Student: The target is the lasso peptide biosynthesis B2 protein from Nitrospiraceae.

Target sequence: MMQNTLHRLTELSRIDWVLLPQLALASYALRIAVRMMSLPQLTRLLVSVSASPAFSVLPFPHSRCTAPKLITLAEKVVRILHRRNCCLTRSLLIFWLLKTRRESAQLLIGVSMHAAVFESHAWIMHNGEVVADSPGLVRRFISLQSF

Starting binder: SDEYKEEYVELGKEIVSLMLEAGEVYDKMEEEGPPEELVEEFESLVDEARAKAKEFKDLAAQPSVRKPSEVFVDMVEDGMGADEFLARMEEAAN

Predicted complex (target, then binder):
Amino acid sequence: MMQNTLHRLTELSRIDWVLLPQLALASYALRIAVRMMSLPQLTRLLVSVSASPAFSVLPFPHSRCTAPKLITLAEKVVRILHRRNCCLTRSLLIFWLLKTRRESAQLLIGVSMHAAVFESHAWIMHNGEVVADSPGLVRRFISLQSF
Amino acid sequence: SDEYKEEYVELGKEIVSLMLEAGEVYDKMEEEGPPEELVEEFESLVDEARAKAKEFKDLAAQPSVRKPSEVFVDMVEDGMGADEFLARMEEAAN
């Protein structure tokens, strides 16, 4: 575990090192925000923040990365820092990043029944494709809410 | 206002009922192999649930159904069974 983490750290670019702390901070802020306001309010806030001239430069310097790279970094940050129920935090973080990049993003929450187990999941659709998640897994879910 | 809440809850119940039925068909598919009849039944139930879920999401855009979004957060963050989900949805509609 430790050696794999160190190896992955040595593969990161200089820009990745600047972006990662900002993504980490944003992920924790989203964990808190999801408990402080309704999800419709939070998604509207994220759209407003992403459109603001003062805030749309964040995470700096996201313009130096492709959107797929930002999504990958966000997924890794959430996986490493957040152990439980990470799909909503991951989805909110990616939703914000894509909106800041002026790209399509739809956040979905859905349910599935499998072997009498009622499961829930949150994911992002971007240009008609599932991002940062397994498309095969996501197809098992029926969306009950979207943003 | 109260009409939208009642319709929202009823759609939720219908969706869960369809998914429970689909889950039973899925279990038979795993045990017996996936004969065409079971696959068709499963897909039909899922298609119907998706259609009702579309109506459900359209109702969620109404201001009077804001409270159910808190149920979805709790469901995803904390986990929730089908019976608890429906009970929470009914509570949120009141």

All structures and outcomes here are computed predictions, not measurements.

The first trial makes E to F at position 77 and A to V at position 60. Binder E77 rests against target R35 and L88, with a backbone hydrogen bond to N85; binder A60 grazes target Q145. Would this hurt the binder's grip?

Tutor: Yes, predicted binding is far weaker, and no reliable bound arrangement emerges. Losing an acid beside target R35 may be costly, but the two substitutions cannot be separated.

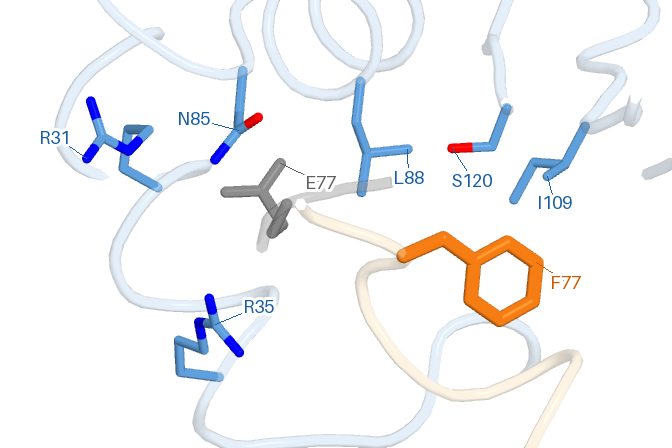
E to F at position 77, overlaid on the earlier pose near target R35, N85 and L88, with the old side chain gray, the new orange and target residues blue. In every panel, a dashed line is a polar contact in that particular model; the text counts only contacts that most of the models share.

Student: Describe how I to M at position 15 with R to Q at position 66 compares with the baseline, our best design so far. I15 contacts target L144, and R66 brushes target S38 and Q41.

Tutor: It is predicted to bind more weakly. M15 still meets target L144, but Q66 has no lasting contact, and binder K57 leaves target Q145. Either substitution could be responsible.

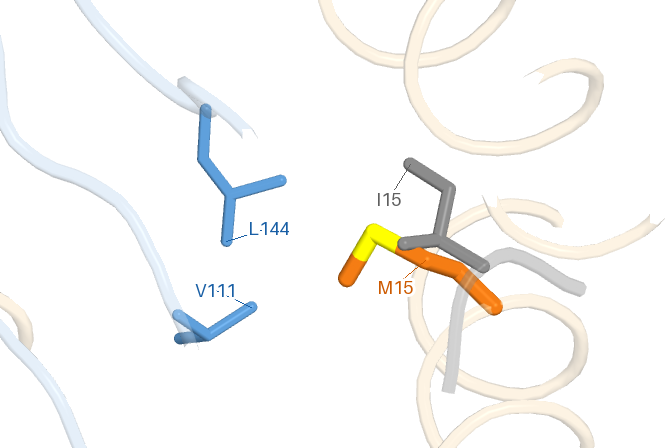
I to M at position 15, with target V111 and L144.

Student: Binder D78 forms a salt bridge with target R35. Does D to S at position 78 compromise recognition?

Tutor: Yes, modelled recognition suffers. Serine only skims target N85, and a new contact between binder E70 and target S38 does not compensate. The lost charge pair is the likely cause.

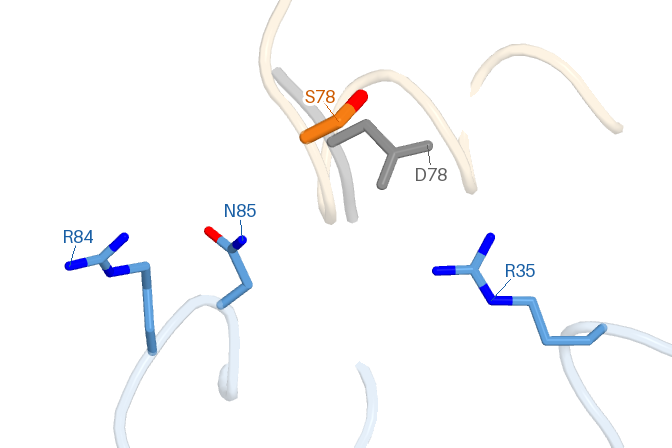
D to S at position 78, with target R35, R84 and N85.

Student: Binder R50 hydrogen-bonds to the backbone of target R139 and F141 and lies against I142; binder D27 grazes target A115 and A116. Would you estimate that R to W at position 50 with D to Y at position 27 strengthens, weakens or preserves binding?

Tutor: Weakens it greatly, by this estimate, leaving no dependable placement. Tryptophan cannot reproduce arginine's fan of hydrogen-bond donors, which may explain it, though Y27 could contribute.

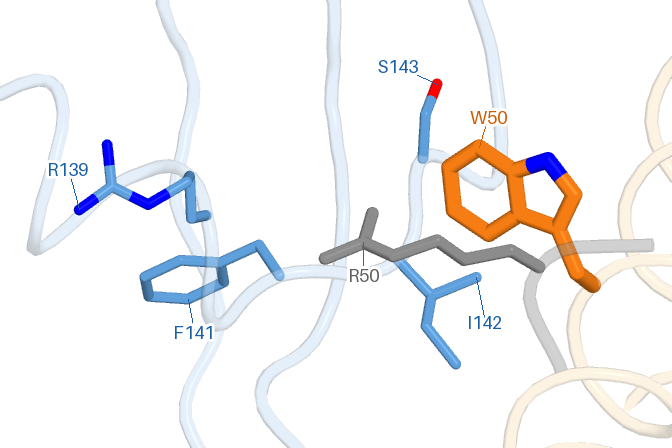
R to W at position 50, with target R139, F141 and I142.

Student: M80, in a binder loop, only brushes target F118. What consequence does M to I at position 80 have?

Tutor: Predicted binding becomes far weaker, with no convincing complex. So light a contact doesn't explain that; perhaps the loop cannot accommodate a side chain branched near the backbone.

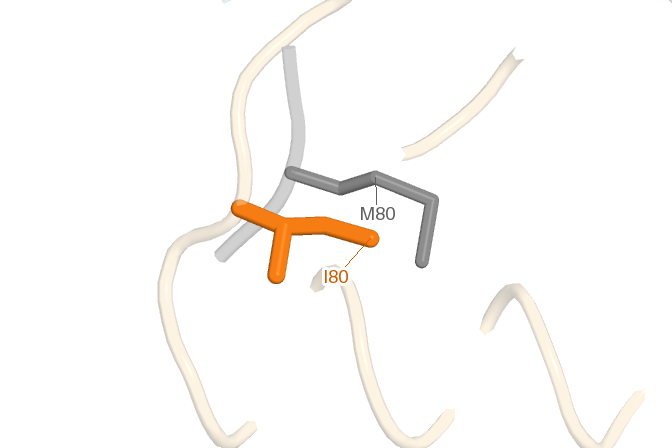
M to I at position 80, with no target residue close enough to draw.

Student: Binder I15 contacts target L144, and binder G81 skims target F118. True or false: I to V at position 15 with G to S at position 81 makes a weaker binder.

Tutor: False; predicted binding barely shifts, and the baseline stays. The shorter V15 just reaches target L144, while S81 still skims F118, suggesting some tolerance for looser packing at position 15.

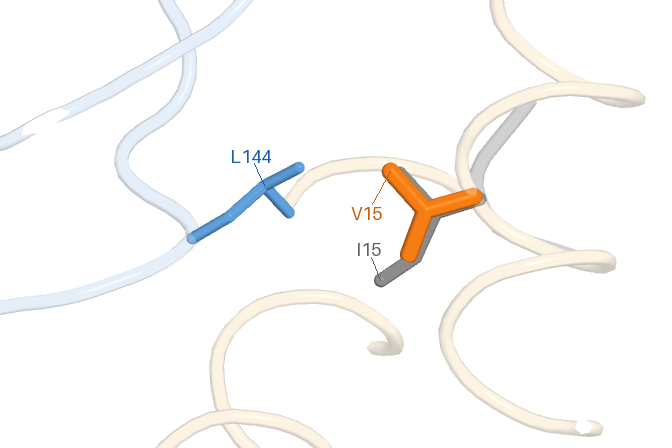
I to V at position 15, with target L144.

Student: Would M to L at position 19 with F to H at position 42 hurt the grip? M19, in the binder's first helix, lies against target V111, S112, M113 and I142; F42 has no consistent target contact.

Tutor: No, the predicted grip improves, and both substitutions enter the baseline. L19 keeps target M113 and I142. Binder R66 gains target S38, while binder K57, V73 and F85 lose target Q145, V34 and F118, respectively. The less flexible leucine may suit this hydrophobic patch, but neither substitution can take sole credit.

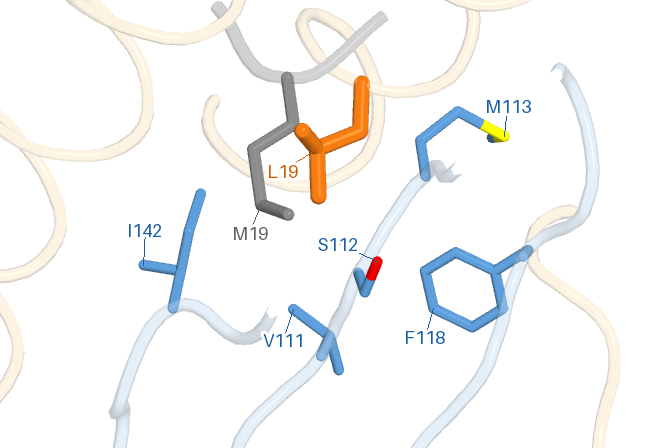
M to L at position 19, with target V111, M113 and I142.

Student: Describe binding after L to Y at position 19, replacing the leucine against target M113 and I142.

Tutor: It is predicted to be far weaker than the baseline. Tyrosine also reaches target V111 and S112, but binder R50 loses its hydrogen bond to target R139. The bulky ring may disturb that anchor where methionine and leucine fit.

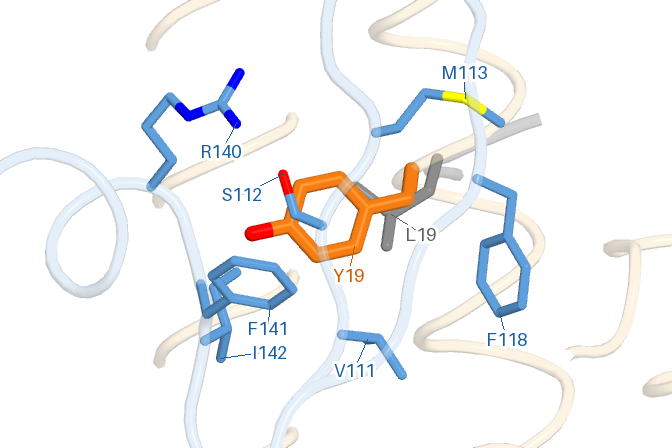
L to Y at position 19, with target V111, S112, M113 and I142.

Student: Does L to I at position 20 with S to A at position 69 compromise recognition? In the baseline, L20 grazes target M113 and S69 grazes target Q145.

Tutor: No, modelled recognition improves, and both carry forward. The same faint contacts remain, so they don't explain the gain. Alanine might stabilize the binder's third helix, though its effect isn't isolated.

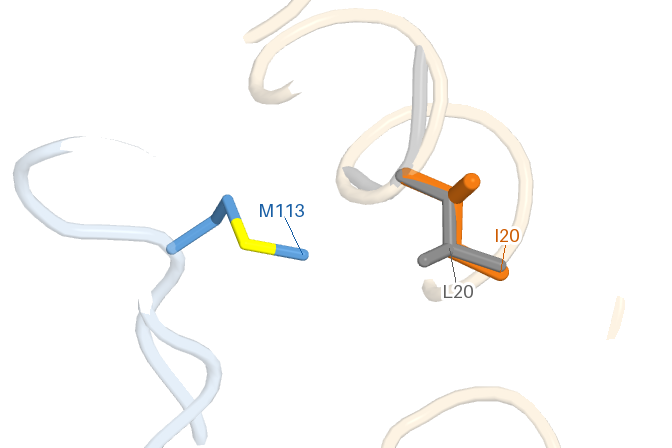
L to I at position 20, with target M113.

Student: Binder E77 now forms a salt bridge with target R31, contacts V34, R35 and L88, and has a backbone hydrogen bond to N85. Binder I20 brushes target M113. What is your estimate for E to Q at position 77 with I to P at position 20: stronger, weaker or preserved?

Tutor: Much weaker, by this estimate. Q77 keeps only target L88. P20 presses against target M113, while binder V16, L19 and Y26 lose target F118, I142 and A115, respectively, despite gains elsewhere. Both the missing charge and proline's distortion of the first helix are plausible causes.

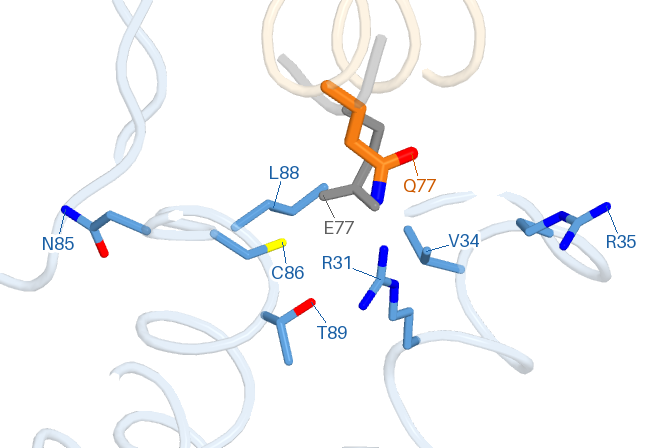
E to Q at position 77, with target R31, V34, R35 and L88.

Student: Binder F72, in the third helix, sits against target I109, L144 and Q145. What consequence does F to V at position 72 have?

Tutor: Predicted binding becomes stronger, making this the baseline. Valine keeps target L144 and Q145, and binder V76 takes up I109. Target Q145 gains packing from binder K57 and a backbone hydrogen bond with A69. A smaller side chain may let the helix settle better, apparently outweighing the loss of binder D74's salt bridge to target R35, E77's hydrogen bond to target N85 and R66's contact with target S38.

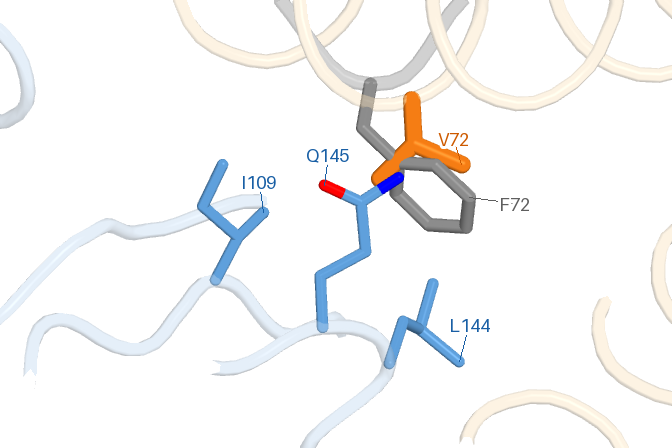
F to V at position 72, with target I109, L144 and Q145.

Student: Binder loop residue G79 skims target N85, and A82 in the fourth helix meets target F118. True or false: G to F at position 79 with A to Q at position 82 weakens binding.

Tutor: True, predicted binding is far weaker. The binder sits differently, with F79 against target A29, A33 and M37, and Q82 brushing target M36. The original fit may need a flexible glycine, a small alanine or both.

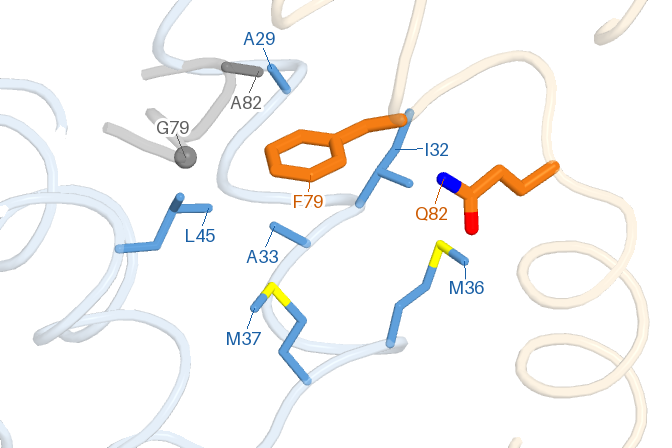
G to F at position 79 and A to Q at position 82, with the old binder overlaid on the new pose near target A29, A33, M36 and M37.

Student: Binder F56, in the second helix, rests on target L144. Would F to K at position 56 hurt the grip?

Tutor: Yes, it is expected to weaken binding greatly. K56 finds no stable partner, and neighboring K57 loses target S143 and L144, including the S143 hydrogen bond. Binder Y8 and F85 gain contacts, but a charge probably disrupts this hydrophobic site.

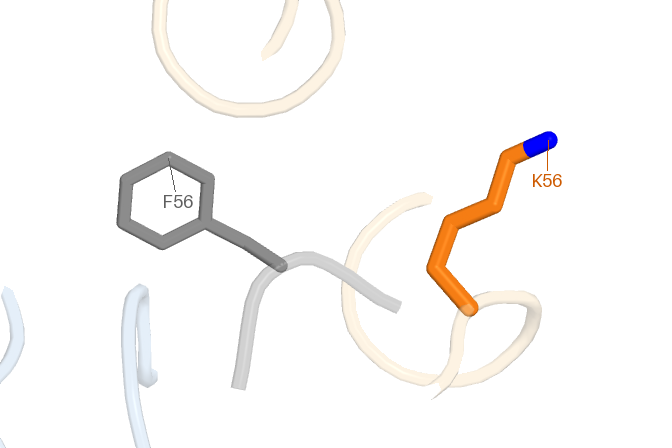
F to K at position 56, with the old binder overlaid on the new pose and no target residue close enough to draw.

Student: Binder E70 lightly touches target S38. Describe binding after E to P at position 70.

Tutor: It is predicted to be far weaker than the baseline, with no trustworthy bound structure. Proline lacks a backbone amide hydrogen and may distort the third helix, which carries much of the interface.

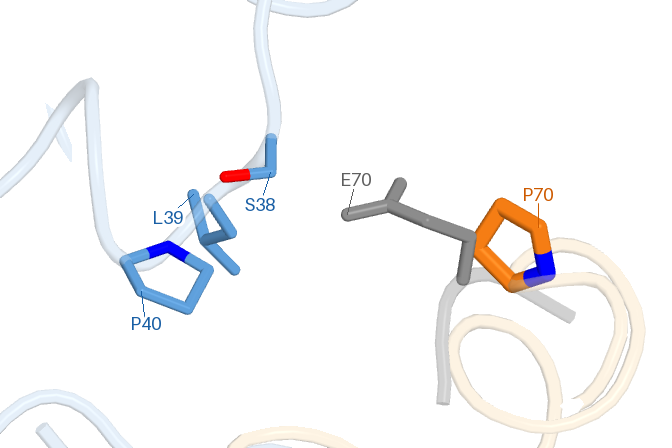
E to P at position 70, overlaid on the earlier pose near target S38, L39 and P40.

Student: Does F to M at position 56, replacing the ring against target L144, compromise recognition?

Tutor: No, modelled recognition is about the same, and the baseline stays. Methionine only grazes L144. Taken with the lysine result, this suggests that hydrophobic character matters more here than the ring.

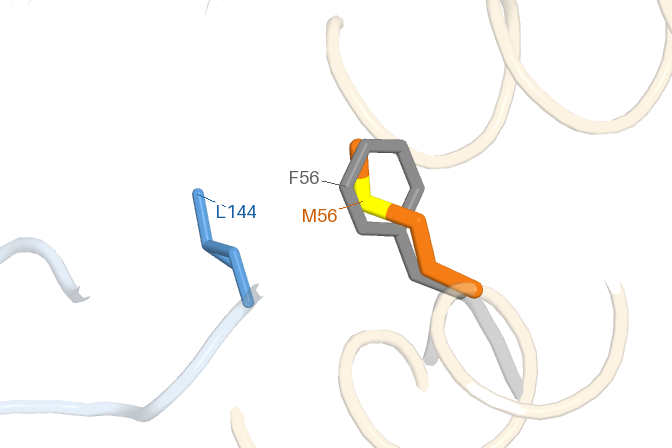
F to M at position 56, with target L144.

Student: Which design is best overall?

Tutor: The one combining M to L at position 19, L to I at position 20, F to H at position 42, S to A at position 69 and F to V at position 72. It is predicted to bind far better than the start, with a confidently modelled interface.

Its sequence: SDEYKEEYVELGKEIVSLLIEAGEVYDKMEEEGPPEELVEEHESLVDEARAKAKEFKDLAAQPSVRKPAEVVVDMVEDGMGADEFLARMEEAAN

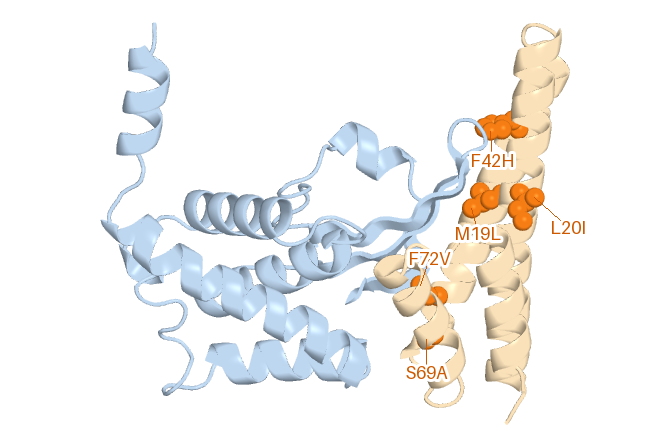
The whole final complex, with the target pale blue, the binder pale orange and side chains that differ from the start as orange spheres.

Student: What does this target want from a binder?

Tutor: The predictions favor hydrophobic side chains at binder positions 15, 56 and 72 around target L144, with valine preferred to phenylalanine at 72. They favor a medium-sized aliphatic residue at 19 against target V111 and M113, while binder V16, M75 and A82 cover target F118, and V76 meets target I109.

Around this packing, they favor keeping the polar anchors: binder R50 to the backbone of target R139 and F141, K57 to target S143, and acids at 77 and 78 facing target R31 and R35. They disfavor tyrosine at 19, lysine at 56, proline in the interface helices, isoleucine at 80, and enlarging 79 and 82 together.